# Nanobody substitutions against a pentapeptide repeat protein from Oxynema

## The binding surface

The nanobody covered a patch of loops on a pentapeptide repeat-containing protein from Oxynema. This surface combined acidic side chains, polar groups and a few hydrophobic residues. All structures and changes in binding described here came from computation, not experiment.

Target sequence: MNKILGVTTTLLSSLCFAVDAGYAVNPNHLQQLLATNECRYCDLSGADLTGVDLREADLIGTNLRKAILDEADLTDANLTGADLQSASAIAANLFSAKLTNANLTAVNFHQAILVSTDLTGADLTGAILTEVTGLEEVR

Starting nanobody sequence: QVQLVESGGGLVRTGGSLRLSCAASGSTSSIRITKWYRQAPGLQREWIATIFRSGVAGYASSVEGRFTGSRENEETVYLYLNNLEPEDTAVYYCEVSLRDTREKYWGQGTQVTVSS

Residues are numbered sequentially along each chain, without an antibody numbering scheme. Initially, the binder's CDR1 met target G51 and E71, its CDR2 lay over target D73, N93, F95 and I113, and its CDR3 formed salt bridges with target D48 and E71. Framework residues reached target Q111 and E131. Each round was compared with the parent, the best design up to that point.

## Round 1: R to Q at position 32

Substituting R to Q at position 32, in CDR1, gave higher predicted affinity. Binder R32 had rested against target G51, with a salt bridge to target E71 and a hydrogen bond to its backbone. Q32 gave up the salt bridge and hydrogen-bonded to the backbones of both residues. A shorter, neutral amide may have suited these backbone groups better, while binder K35 and K104 remained available to balance the charge of E71. Q32 was carried forward.

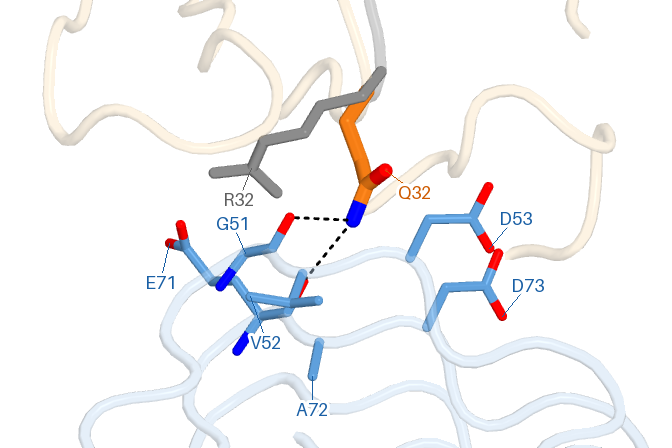
R to Q at position 32 near target G51 and E71, with the old side chain in gray, the new one in orange and target residues in blue. These views use one predicted model apiece and draw its polar contacts as dashes; the text follows the consensus of the predictions, so the two can differ.

## Round 2: G to D at position 58 and S to T at position 97

Together, G to D at position 58 and S to T at position 97 were strongly disfavored by the calculation, which found no reliable binding geometry. Binder G58, in CDR2, had only grazed target I113 and T133, and S97, in CDR3, had been at the edge of target E71. Either site may have lacked room for added bulk, but their effects were not separated. The parent was kept.

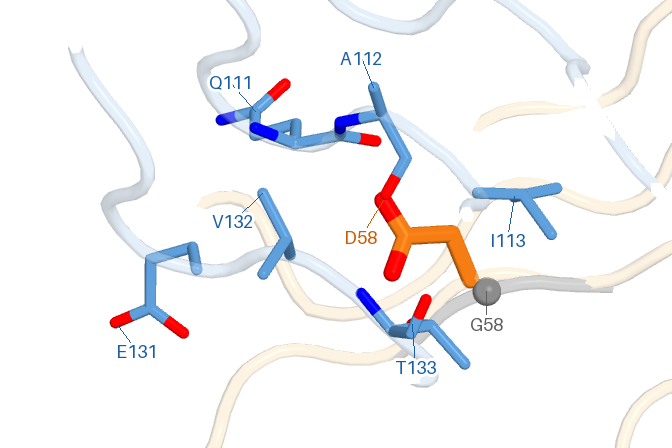
G to D at position 58, overlaid on the parent's pose near target I113, E131 and T133.

## Round 3: F to I at position 52

Predicted binding was much weaker with F to I at position 52, and the complex could not be modelled with confidence. Binder F52, in CDR2, had lain against target E71, D73, N93 and I113. Isoleucine is also hydrophobic, but its short, branched side chain probably could not cover the area spanned by a flat ring. F52 stayed.

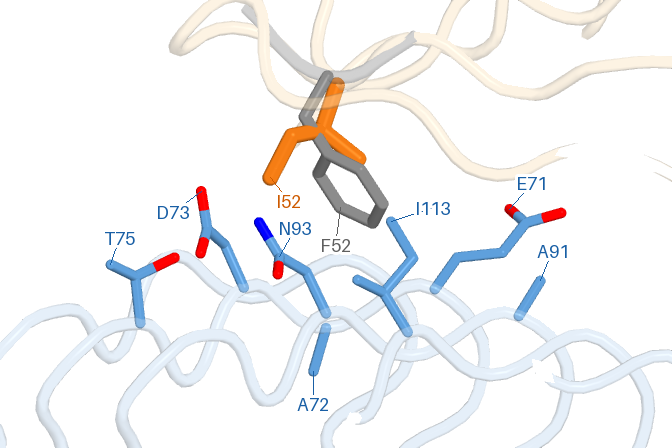
F to I at position 52, overlaid on the parent's pose near target E71, D73, N93 and I113.

## Round 4: I to R at position 33

The substitution of I to R at position 33, in CDR1, was predicted to be very harmful and left the binder's placement uncertain. Binder I33 had packed against target E71. Arginine could in principle pair with that glutamate, but the result suggested that a compact nonpolar contact mattered more than another positive charge. The substitution was dropped.

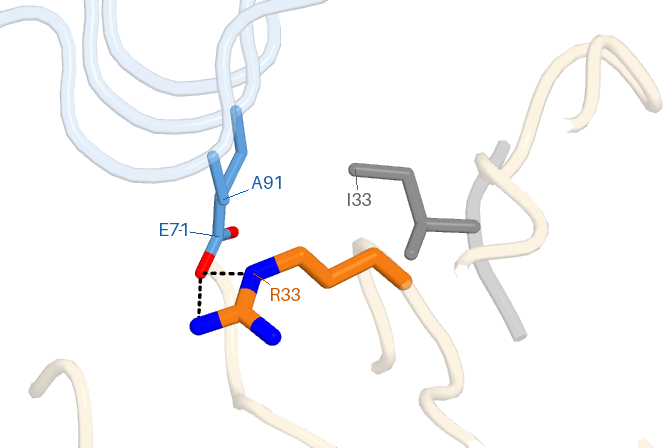
I to R at position 33, with target E71 and A91.

## Round 5: V to P at position 56

The calculation favored V to P at position 56, in CDR2. Binder V56 had contacted target N93, F95 and I113, whereas P56 lay against F95 and V115. Proline offers a compact nonpolar ring and restricts the backbone, which may have helped seat the loop on this hydrophobic patch. The gain came even though binder R53 now approached the similarly charged target R55. This variant became the parent.

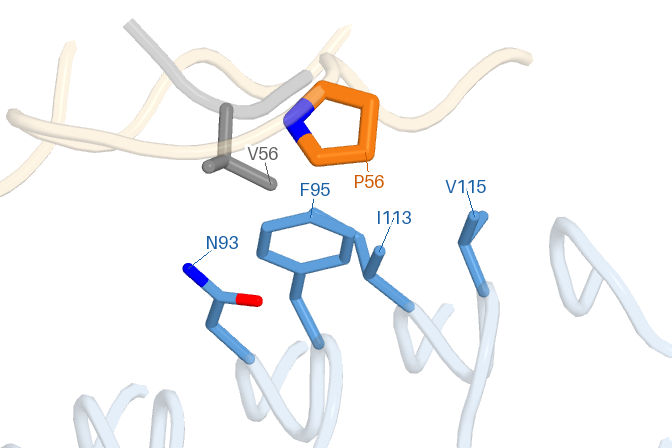
V to P at position 56, with target N93, F95, I113 and V115.

## Round 6: I to N at position 33

With I to N at position 33, predicted affinity was far lower. Binder N33 hydrogen-bonded to target E71 in place of the isoleucine's packing. Elsewhere, binder S54 gained hydrogen bonds to target D73 and N93, and P56 exchanged target V115 for N93. The like-charge approaches of binder R53 to target R55 and binder E95 to target E71 also disappeared. These apparent gains did not account for the outcome, which, as with arginine, pointed to a need for nonpolar packing at position 33. I33 was retained.

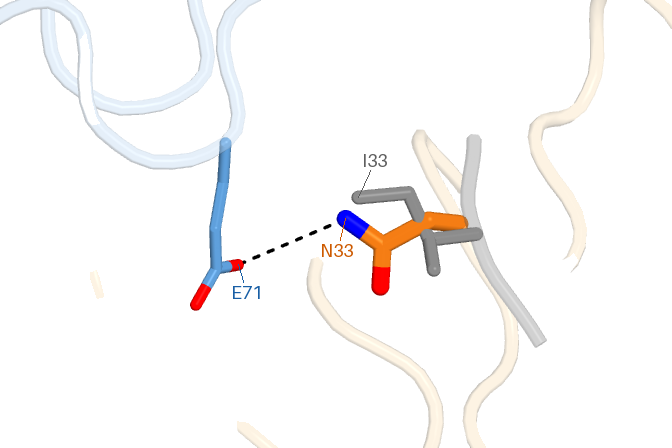
I to N at position 33, with target E71.

## Round 7: G to W at position 55 and D to Y at position 100

Combining G to W at position 55 with D to Y at position 100 made predicted binding much weaker, with no dependable model of the complex. Binder G55, in CDR2, had brushed target F95, and D100, in CDR3, had formed a backbone-to-backbone hydrogen bond with target G51. Large aromatic groups could have crowded the interface or distorted the loops, although neither could be blamed individually. Both were discarded.

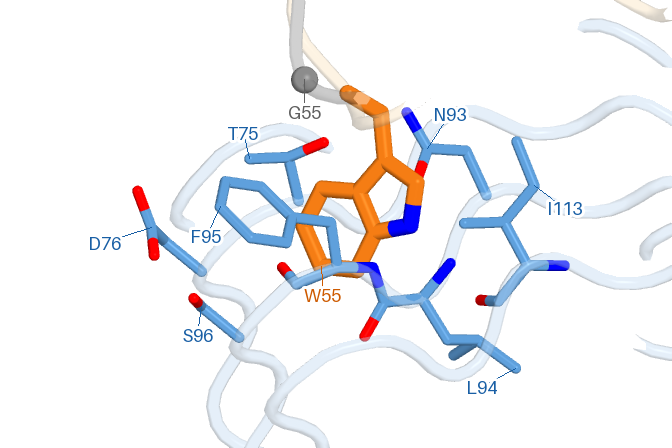
G to W at position 55, overlaid on the parent's pose near target T75, N93 and F95.

## Round 8: I to N at position 33 and P to I at position 56

The pairing of I to N at position 33 and P to I at position 56 was predicted to be very harmful, and no convincing arrangement emerged. In the parent, binder I33 had rested on target E71, and P56 on target F95 and V115. N33 alone had already been strongly disfavored, so this round said little about I56 by itself. The parent was unchanged.

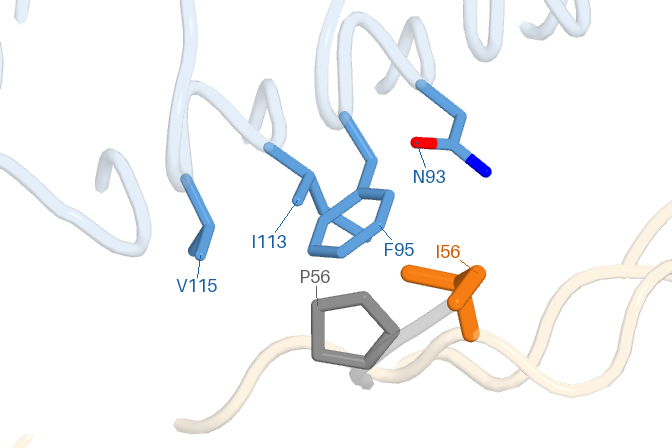
P to I at position 56, with target N93, F95, I113 and V115.

## Round 9: P to R at position 56

Predicted affinity fell sharply with P to R at position 56, and the binder could not be placed reliably. Proline's contacts with target F95 and V115 had been nonpolar. A long, flexible, charged side chain was probably a poor match for that patch, and it also removed the backbone restraint. P56 was kept.

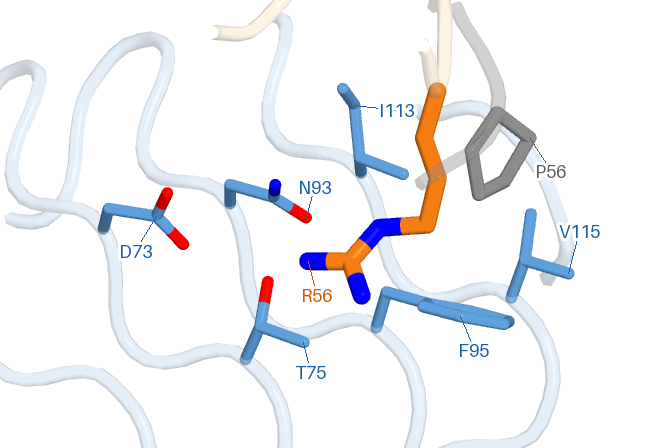
P to R at position 56, overlaid on the parent's pose near target F95, I113 and V115.

## Round 10: G to D at position 58 and S to Q at position 97

The calculation strongly disfavored G to D at position 58 with S to Q at position 97, again without a trustworthy complex. Binder G58 had made only marginal contact with target I113 and T133, as had S97 with target E71. D58 was shared with round 2, and a carboxylate beside I113 was a plausible liability. However, both rounds also enlarged residue 97, so the cause remained open. Neither substitution was adopted.

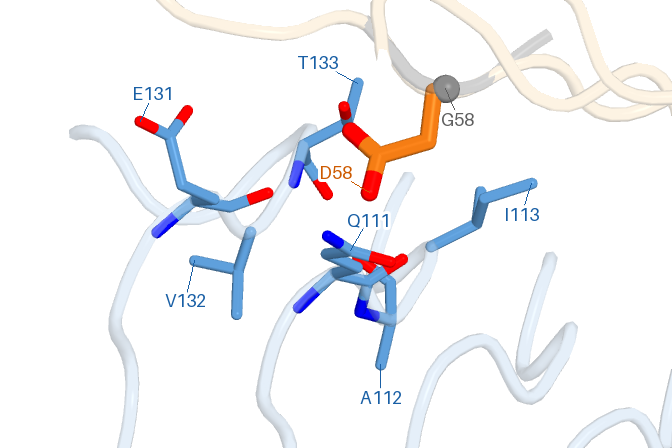
G to D at position 58, overlaid on the parent's pose near target Q111, I113 and T133.

## Round 11: P to Y at position 56

Changing P to Y at position 56 led to much weaker predicted binding. Binder Y56 still met target F95 but contacted T75 instead of V115. Binder W47 gained packing on target E131 and S54 a hydrogen bond to target D73, while S61 lost a hydrogen bond to E131. The like-charge approaches involving binder R53 and E95 were relieved as well. These scattered changes suggested that the bulky ring had shifted the binder from its preferred fit. Proline remained.

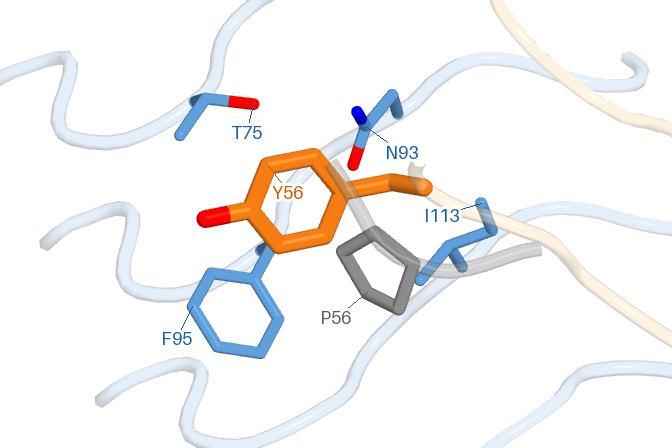
P to Y at position 56 near target T75 and F95, with the parent overlaid on the variant's pose.

## Round 12: A to V at position 57 and D to G at position 100

The combination of A to V at position 57 and D to G at position 100 was predicted to be helpful. In CDR2, binder V57 only skimmed target I113 and T133, as alanine had. G100 preserved the backbone hydrogen bond to target G51 while removing a negative charge near an acidic surface, a possible source of the gain.

Binder S54 acquired hydrogen bonds to target D73 and N93, P56 moved from target V115 to N93, and binder R53 no longer approached target R55. Similar shifts had accompanied the loss in round 6, so they were not a sufficient explanation. Neither substitution was tested alone, and both were carried forward.

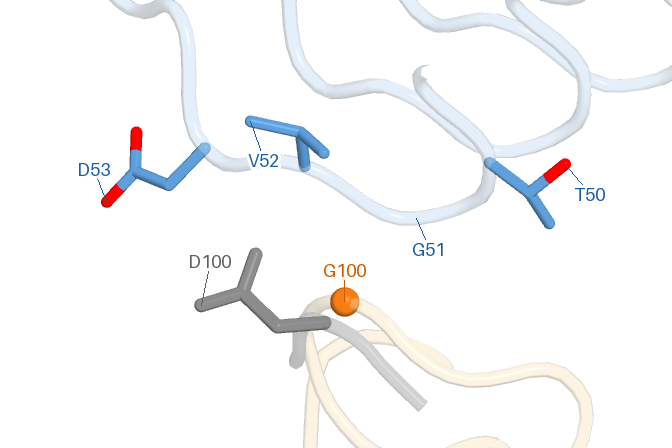
D to G at position 100, with target T50, G51, V52 and D53.

## Round 13: F to Y at position 52 and G to R at position 100

Predicted affinity was lower with F to Y at position 52 and G to R at position 100. Binder Y52 kept the ring's contacts with target E71, D73, A92, N93 and I113, added packing on A72, and hydrogen-bonded to the backbones of E71, A72, A91 and N93. R100 retained the backbone bond to target G51 and reached target V52, but binder R99 lost contact with target D53. The richer contacts did not explain the decline. Burying a hydroxyl or losing glycine's conformational freedom may have carried a cost. The parent was retained.

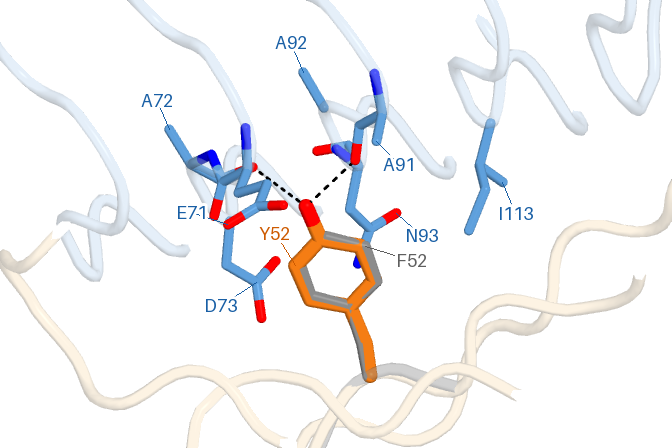
F to Y at position 52, with target E71, A72, D73, A91, N93 and I113.

## Round 14: F to L at position 52 and S to N at position 97

The joint substitution of F to L at position 52 and S to N at position 97 was strongly disfavored by the calculation, and the docked position was uncertain. Binder F52 had spanned target E71, D73, A92, N93 and I113, while S97 had lightly contacted E71. Loss of the aromatic ring was a plausible cause, given round 3, but N97 may have contributed. Neither was kept.

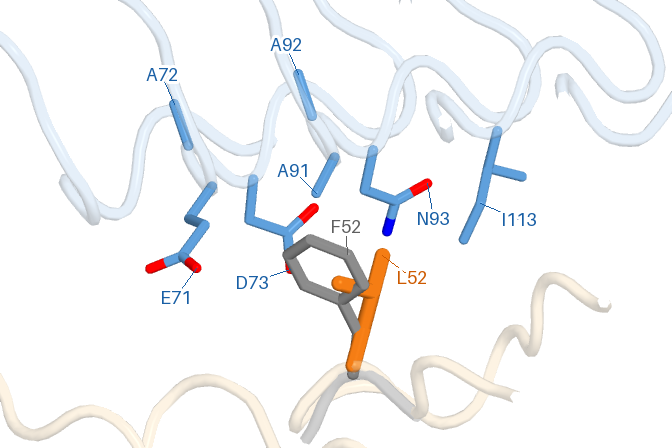
F to L at position 52, overlaid on the parent's pose near target D73, A92, N93 and I113.

## Round 15: F to Q at position 52 and S to E at position 54

Predicted binding was far weaker with F to Q at position 52 and S to E at position 54, and no credible complex was obtained. Q52 removed the binder's broad aromatic contact. E54 replaced the CDR2 serine that had hydrogen-bonded to target D73 and N93, and would probably be repelled by D73. Either change could have been responsible, and both were dropped.

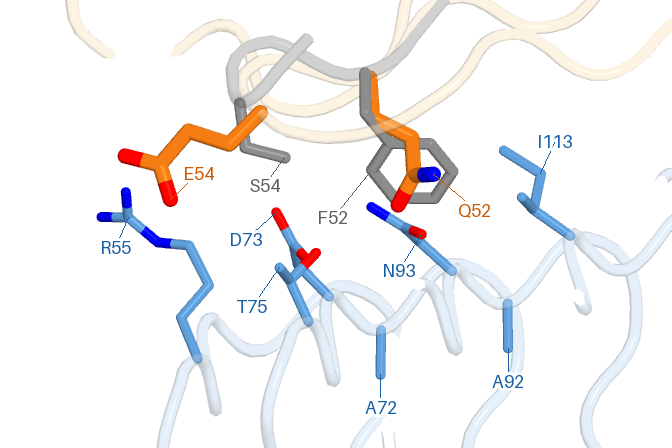
F to Q at position 52 and S to E at position 54, overlaid on the parent's pose near target D73, N93 and I113.

## The final design

The best design came from round 12 and carried Q32, P56, V57 and G100. Its predicted affinity was much higher than that of the starting nanobody, and its interface was modelled with confidence.

Final nanobody sequence: QVQLVESGGGLVRTGGSLRLSCAASGSTSSIQITKWYRQAPGLQREWIATIFRSGPVGYASSVEGRFTGSRENEETVYLYLNNLEPEDTAVYYCEVSLRGTREKYWGQGTQVTVSS

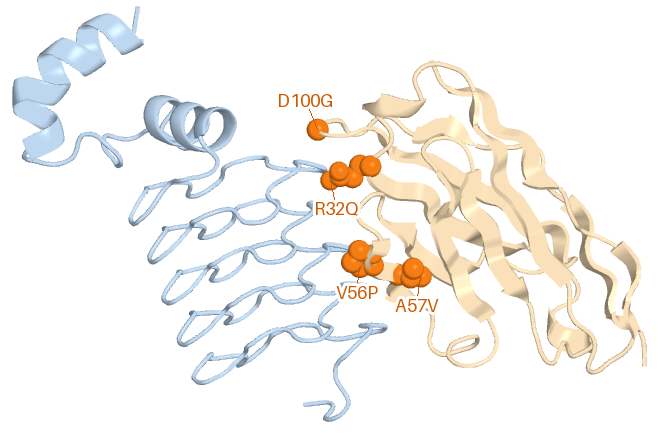
The final complex, with the target in pale blue, the binder in pale orange and side chains that differ from the start as orange spheres.

## What the target wants from a binder

Single substitutions gave the clearest guidance. The predictions favored a neutral amide at binder position 32 to meet the target backbone around G51 and E71, and nonpolar isoleucine at 33 against E71. They favored the flat ring of phenylalanine at 52, across target D73, N93 and I113, and compact proline at 56, against target F95. V57 and G100 were supported only as a pair.

Other contacts supported the modelled interface but were not tested individually. Binder K35 and K104 formed salt bridges with target E71, R102 engaged target D48 and T50, and R99 rested on target D53. Binder S54 hydrogen-bonded to target D73 and N93, while W47, Y59 and S61 held target Q111, T133 and E131, respectively.

The predictions argued against polar or charged residues at binder position 33, loss of the ring at 52, and long or bulky side chains at 56. Larger residues at 54, 55, 58, 97 and 100 appeared only in disfavored pairs and warrant caution. Overall, the calculations favored close shape fit, and extra hydrogen bonds alone did not ensure stronger predicted binding.